# Fitting a helical minibinder to a Bacillus helix-turn-helix protein

This site poses a mixed chemical problem: a binder has to cover leucine, isoleucine and aromatic side chains while accommodating the lysines and exposed backbone beside them. The target is a helix-turn-helix type 11 domain-containing protein from Bacillus. Every structure here is computed, and each reported effect rests on a model's assessment of the interface, with nothing measured.

Target sequence: MLSLRQEELLKRLMQAEQELTSEEIARVIGVTSRTIRTDMKALKVILEEHGAALHIKRGAGYTLSVEDYGAFRTFLKTSLRERNEKKEPSIPNQPEDRVAYLLKRLLLSEDYIKLEGLAEELFVSESTVKNDLKCQALVFIAWTFYIAPA

Starting binder: MSKLEEAKEKLENMKPKSEQEAKNQMMEIAEEYQEILEEDEEDVDDDDLMVFLQKLLHKAVETREEFRRNQ

Modelled complex:
Amino acid sequence: MLSLRQEELLKRLMQAEQELTSEEIARVIGVTSRTIRTDMKALKVILEEHGAALHIKRGAGYTLSVEDYGAFRTFLKTSLRERNEKKEPSIPNQPEDRVAYLLKRLLLSEDYIKLEGLAEELFVSESTVKNDLKCQALVFIAWTFYIAPA
Amino acid sequence: MSKLEEAKEKLENMKPKSEQEAKNQMMEIAEEYQEILEEDEEDVDDDDLMVFLQKLLHKAVETREEFRRNQ
């Protein structure tokens, strides 16, 4: 099963007419380039099992090629159906969904929230919460001052 | 003085003259916070990190609203 971010990466790769760099995608999605590269490594393995290949040119970025259209089409139908059948889960199970939950909790709370409490709400370790929040201050500030049309 | 305490002072003492200056100063503070998270969990209290993060997020929204209200 693809994560929300991996699905977004795949959609962008399928729609792109040119190579996509990790920096371009990171800017659009609001995560670091390192995060995108990590996700691309995982996505590459998944795609190779399902009739596609992910290519990287150093300095130019990522491209997608489809080697078995039948297998790839079946994979897409399965992955998109699973996502569409799941509405917002009450407890997020993907890192990017957890980040959105955590930022909302921190922004809407007038009281300070302990790391242990957040970890308990999400059924994850405190280290997992800290990892989820890495670089999110930067992303949030960039969004707050740059993109918010009234 | 710890890196977290330095970041706290920078946030408390911010006096930006424009929205762009506020963004630049807050991005600098956020970069320092990210370095603290990446370095060593033993030297910094996790609850202090969460309190600071929450203050930083609230300050960003408040500061944007101040400049956009006063334009």
């Amino acid at each position: 099963m693809l994560s929300l971010r991996q699905e977004e990466l795949l959609k962008r790769l399928m729609q792109a007419e040119q190579e996509l760099t990790s920096e371009e995608i990171a800017r659009v999605i609001g995560v670091t380039s390192r995060t995108i590269r990590t996700d691309m490594k995982a996505l590459k393995v998944i795609l190779e099992e399902h009739g596609a290949a992910l290519h990287i040119k150093r300095g130019a970025g990522y491209t997608l090629s489809v080697e078995d259209y039948g297998a790839f089409r079946t994979f897409l139908k399965t992955s998109l159906r699973e996502r569409n059948e799941k509405k917002e889960p009450s407890i997020p199970n993907q890192p990017e969904d957890r980040v959105a939950y955590l930022l909302k909790r921190l922004l809407l709370s007038e009281d300070y929230i302990k790391l242990e409490g957040l970890a308990e709400e999400l059924f994850v370790s405190e280290s997992t919460v800290k990892n989820d929040l890495k670089c999110q201050a930067l992303v949030f500030i960039a969004w707050t001052f740059y993109i918010a049309p009234a | 003085m710890s890196k977290l305490e330095e970041a706290k002072e920078k946030l408390e003492n911010m006096k930006p003259k424009s929205e762009q200056e506020a963004k630049n100063q807050m991005m600098e503070i956020a970069e320092e916070y990210q370095e603290i998270l990446e370095e060593d969990e033993e030297d910094v209290d996790d609850d202090d990190l969460m309190v600071f993060l929450q203050k930083l997020l609230h300050k960003a929204v408040e500061t944007r609203e101040e400049f956009r209200r006063n334009q």

The 71-residue binder meets the target through its helices 2 and 3. Edits are always in the binder, and residues numbered above 100 always belong to the target. Each candidate is compared with the template, the best design so far.

## Helix 2 and the middle of helix 3

The sequence containing K23→F + V44→I is predicted to bind about as tightly as the template. Binder K23 rests against F145, whereas the phenylalanine also reaches I141, A142, Y146 and target M14 and Q15. Loop position 44 makes no steady contact either way. The broader footprint brings no clear benefit, and the edits are dropped.

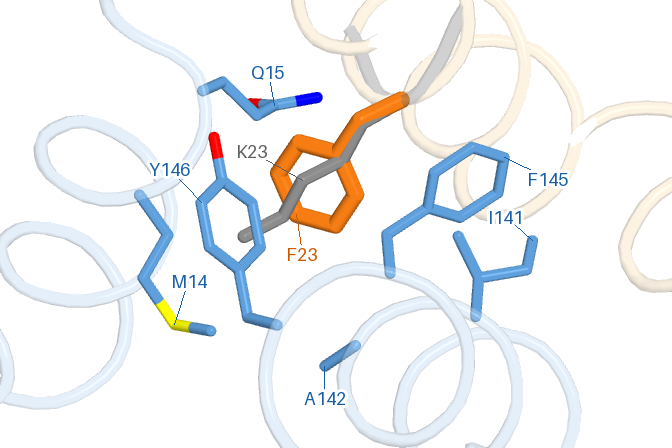
K23→F beside target M14, Q15, I141, A142, F145 and Y146, with the old side chain gray, the new one orange and target residues blue. Throughout, dashed lines are the polar contacts of just the one model drawn; a bond that most other predictions lack is treated as absent in the text.

The Q54→E + A60→V variant is predicted to underperform the template, and the model cannot place it reliably. Binder Q54 hydrogen-bonds to the backbone of L106, S109, D111 and I113, while A60 only grazes the stretch from F140 to F145. Glutamate lacks glutamine's donor amide and valine adds bulk, so either could be responsible.

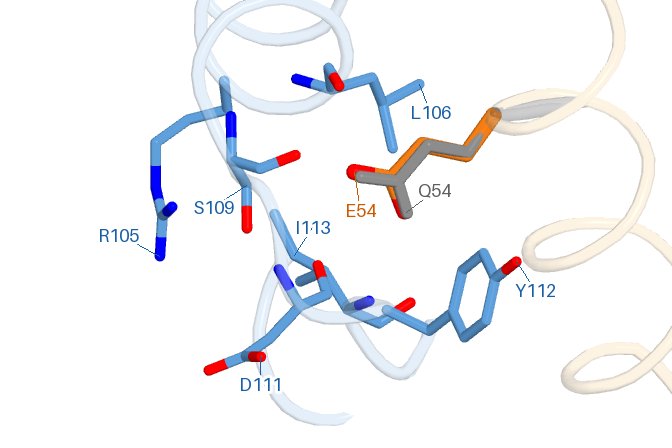
Q54→E overlaid on the template's pose, with target L106, S109, D111, Y112 and I113.

Once L57→A + A60→E is introduced, the design becomes a far weaker predicted binder, with no dependable pose. Binder L57 normally lies against L106, L107 and F140. Alanine probably leaves a hollow there, while glutamate brings charge to a largely nonpolar surface.

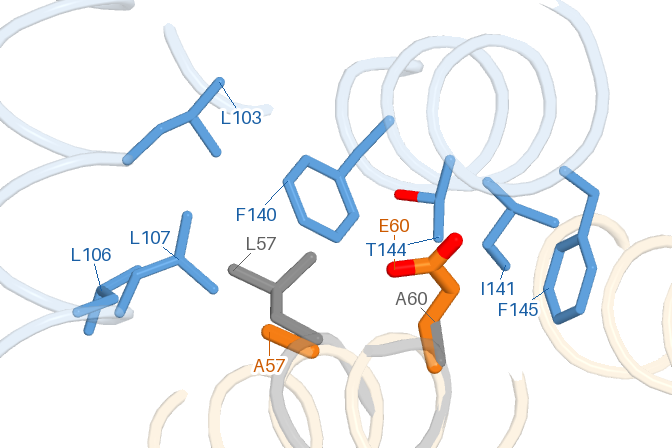
L57→A + A60→E overlaid on the template's pose, with target L106, L107, F140, I141 and F145.

Introducing L53→K sharply lowers predicted affinity and leaves the binder's placement uncertain. The original leucine sits against L106 and L133. Since this edit comes alone, the loss belongs to position 53, most likely because burying a charge among leucines is costly.

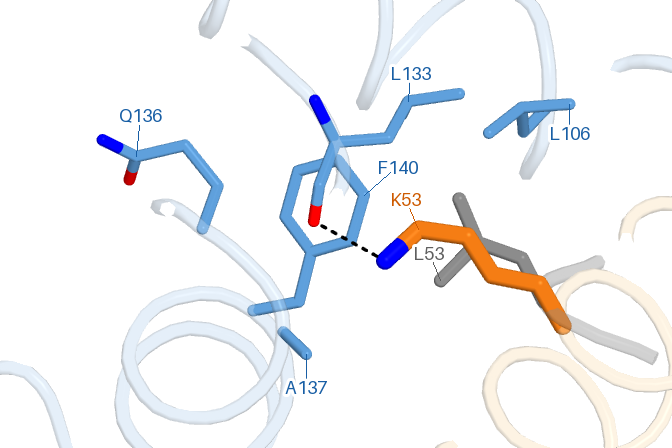
L53→K with target L106, L133, Q136, A137 and F140.

## Around target I141 and F145

According to the model, M26→F leaves binding essentially unaffected. Both side chains contact I141 and F145, so the ring seems to do the same hydrophobic job as methionine. Elsewhere, binder E38 gains contact with K134 and T63 loses F145. The starting design remains the template.

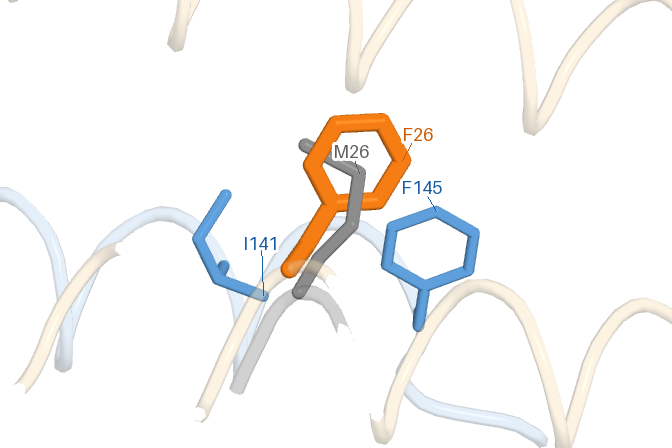
M26→F with target I141 and F145.

For the Q54→K + R64→Y variant, the interface is predicted to bind far worse, and no reliable pose emerges. Binder R64 normally lies along T144 and F145 and hydrogen-bonds to the T144 backbone. Tyrosine may not reproduce that bond, and lysine cannot both donate and accept hydrogen bonds as the Q54 amide can.

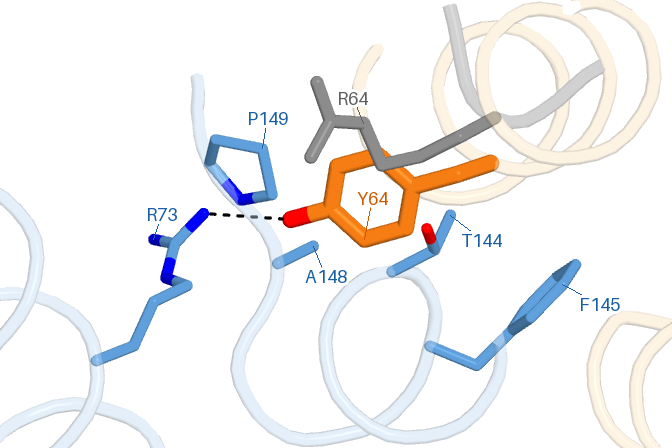
R64→Y with target R73, T144, F145, A148 and P149.

The sequence containing Q54→R + L56→R is expected to bind much more loosely, again without a trustworthy pose. Binder L56 had covered I141, so this pair both disturbs the backbone bonds at 54 and puts charge on a hydrophobic contact. Their shares of the loss cannot be separated.

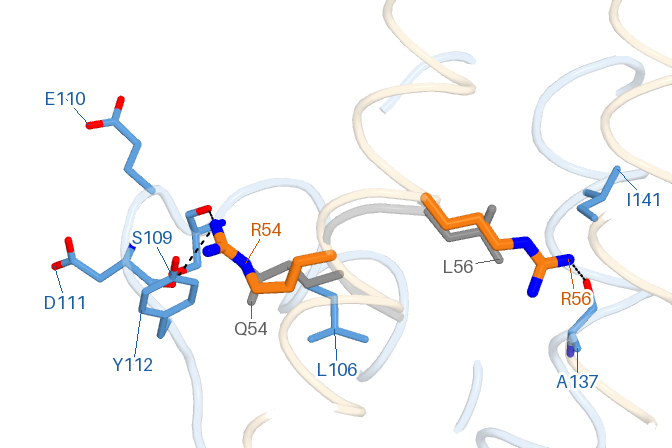
Q54→R + L56→R with target L106, S109, D111, Y112 and I141.

The E19→R variant's predicted binding falls short of the template's. Binder E19 rests on F145, while arginine gives up that contact and forms a salt bridge with target E17. An exposed ion pair may be worth less than covering the aromatic ring.

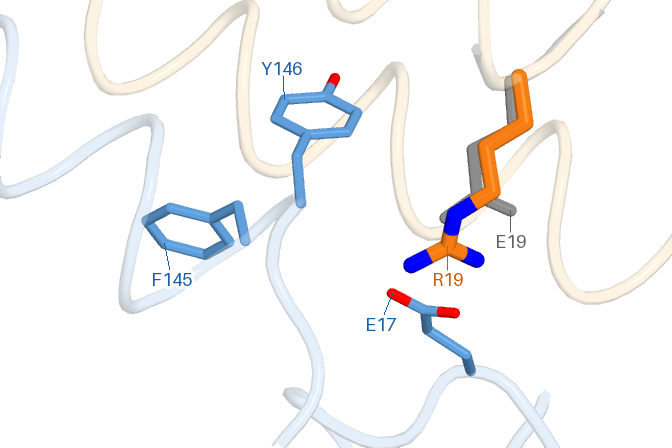
E19→R with target E17, F145 and Y146.

With A30→V + R64→H, the design becomes a weaker binder in the model. Valine trades alanine's A137 contact for I141 while keeping L138, and histidine only brushes T144 and target Y69, losing arginine's backbone bond and F145 contact. Binder E19 and M27 also lose contacts. Crowding at 30 and shorter reach at 64 are both plausible causes.

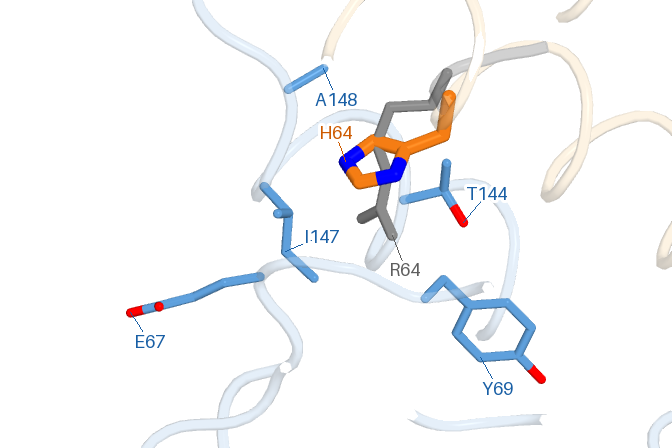
R64→H with target E67, Y69, T144, I147 and A148.

## Along helix 3

Introducing D47→R + L53→R greatly lowers predicted affinity, and the model finds no convincing placement. Binder D47 had touched K114, so arginine there may meet a like charge. Arginine at 53 echoes the lysine result, consistent with L106 and L133 needing a nonpolar partner.

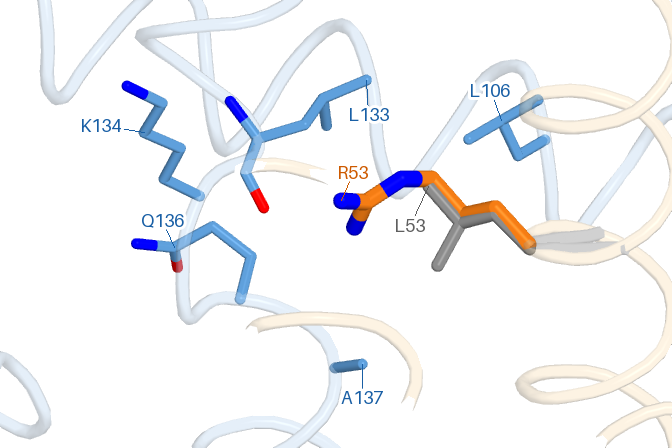
L53→R overlaid on the template's pose, with target L106, L133, K134, Q136 and A137.

In the structural model, T63→S decreases binding. Threonine leans on F145, while serine, one methyl group smaller, hardly reaches it. Binder A30 also loses A137 and V61 loses F140, suggesting that the methyl helps seat the neighbouring surface.

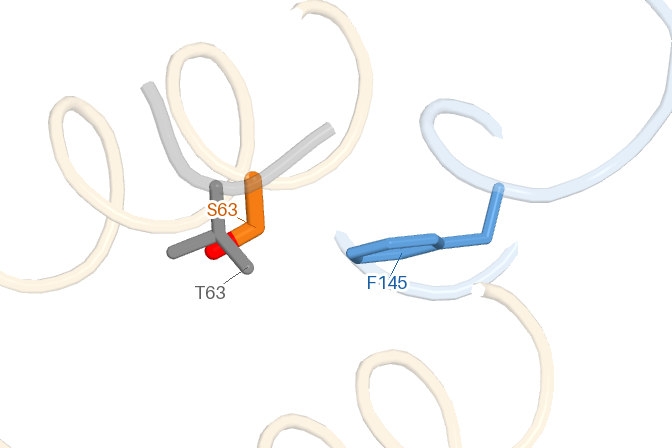
T63→S with target F145.

For E41→P + L57→I, the modelled interface binds worse. Loop position 41 has no steady target contact before or after, and isoleucine keeps leucine's partners L106, L107 and F140, though binder M50 loses L106. These contacts explain little; proline's rigidity or isoleucine's branching near the backbone might matter.

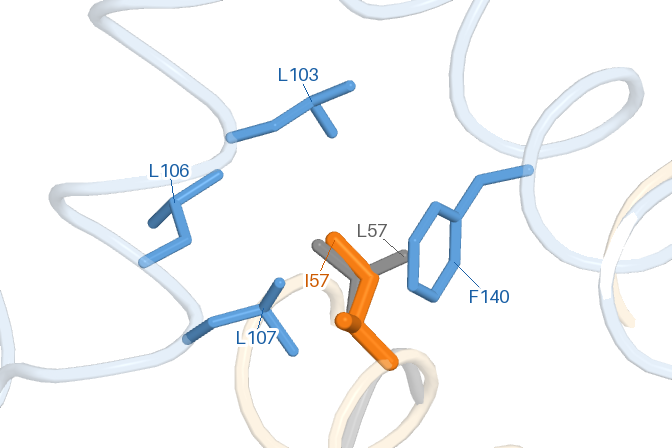
L57→I with target L103, L106, L107 and F140.

The sequence containing A30→S + L57→M binds with roughly unchanged predicted tightness. Serine keeps alanine's contacts with A137 and L138. Methionine retains leucine's partners and extends to L103, while binder L53 picks up A137. The pair is tolerated but is not carried forward.

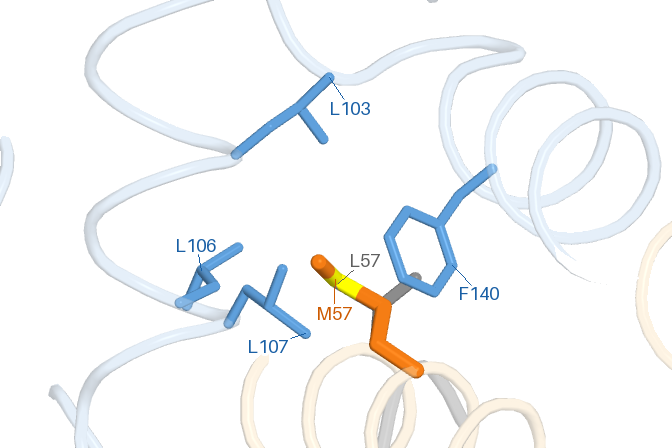
L57→M, from the A30→S + L57→M candidate, with target L103, L106, L107 and F140.

The E41→D + L57→M variant's computed binding parallels the template's. Position 41 still makes no lasting contact, methionine again adds L103, and binder L53 again touches A137. On the starting design, which is still the template, neither pairing turns that extra reach into a clear gain.

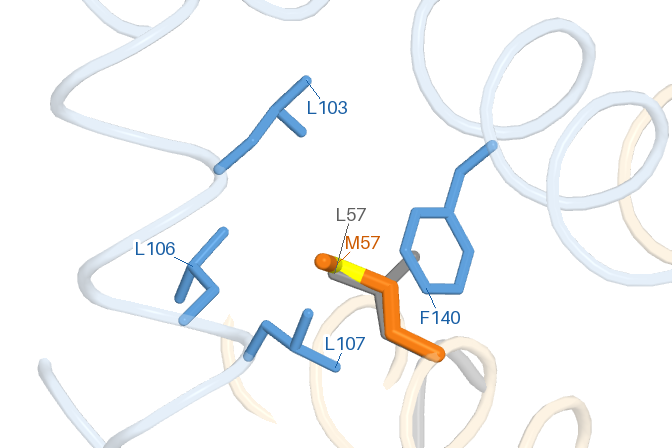
L57→M, from the E41→D + L57→M candidate, with target L103, L106, L107 and F140.

## The lysine edge and the leucine patch

Once M26→F + L37→E is introduced, the design becomes a tighter predicted binder and takes over as the template. F26 keeps the I141 and F145 contacts. Where L37 only skimmed L133 and K134, glutamate lies against K134 and hydrogen-bonds to the C135 backbone, a sensible match for a polar, positive edge. M26→F alone was neutral, which points to L37→E, although the edits may cooperate.

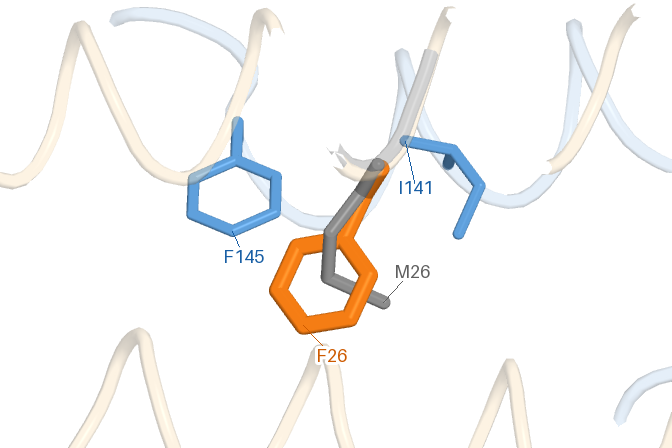
M26→F with target I141 and F145.

Introducing M27→V + E37→D into this template lowers its predicted affinity. Valine keeps L138 but loses methionine's I141 contact, and aspartate scarcely reaches K134 and loses the C135 bond. Binder Q34 gains backbone bonds, but D40 loses its salt bridge with K130. Both new side chains are shorter, so reach may matter at either position. The template stays.

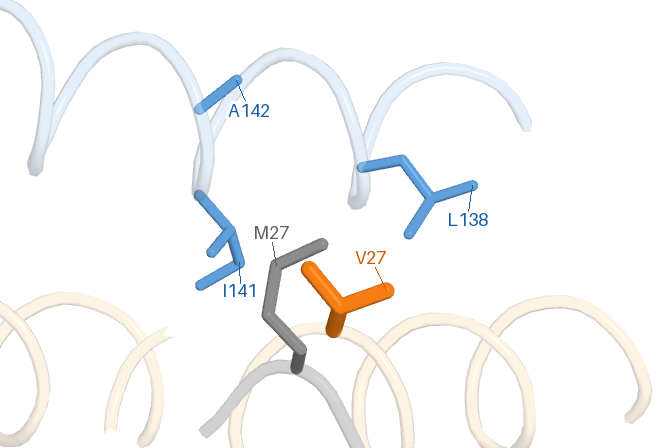
M27→V with target L138, I141 and A142.

According to the model, K23→A + M50→L increases binding, and both edits join the template. Alanine keeps lysine's F145 contact and adds Y146. Leucine holds on to L115 and L118, exchanging L133 for L106 and K114. Binder L53 gains L106 and A137, and Q54 swaps its I113 backbone bond for one to S109. The helices may seat more snugly, but neither edit can be credited alone.

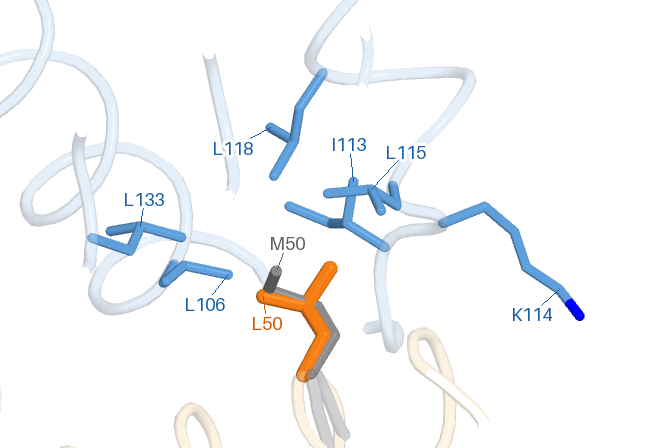
M50→L with target L106, I113, K114, L115, L118 and L133.

For the L57→M variant, the interface is predicted to bind better, and the edit is kept. Methionine again adds L103 to L106, L107 and F140. This time binder Q34 also gains bonds to the A137 and L138 backbone, while R64 loses one to A148. The earlier neutral results suggest that the benefit depends on the surrounding residues, or that the accompanying edits masked it.

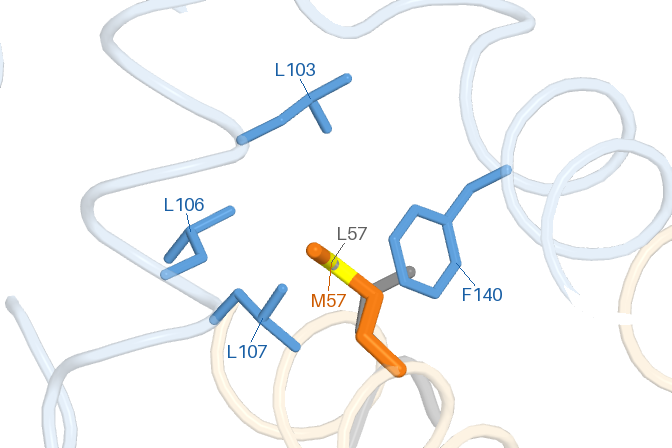
L57→M with target L103, L106, L107 and F140.

## What this target wants from a binder

The best design overall carries K23→A + M26→F + L37→E + M50→L + L57→M. It is predicted to bind far better than the start, with a confidently modelled interface.

Final binder: MSKLEEAKEKLENMKPKSEQEAANQFMEIAEEYQEIEEEDEEDVDDDDLLVFLQKLMHKAVETREEFRRNQ

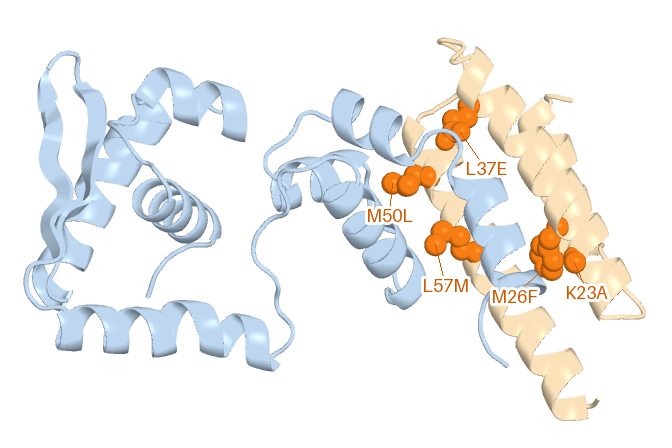
The whole final complex, with the target pale blue, the binder pale orange and side chains that differ from the start as orange spheres.

The predictions favor a nonpolar face on binder helix 3: L50, L53 and M57 against the target's leucines, with M57 also covering F140. On helix 2, they favor phenylalanine or methionine at 26 and a long hydrophobic residue at 27 over I141, with a small residue at 30. Around F145, the favored set is E19, A23, T63 and R64.

Polar groups appear most useful where they reach backbone or lysines: Q54 and H58 at the backbone near L106, E37 at K134 and C135, and D40 and D46 at K130.

The clearest things to avoid are lysine at 53, arginine at 19 and serine at 63, each predicted to weaken binding on its own. Charge at 54, 56 or 60, replacement of R64, and shorter side chains at 27, 37 or 57 also look unfavorable, though that evidence comes from paired edits.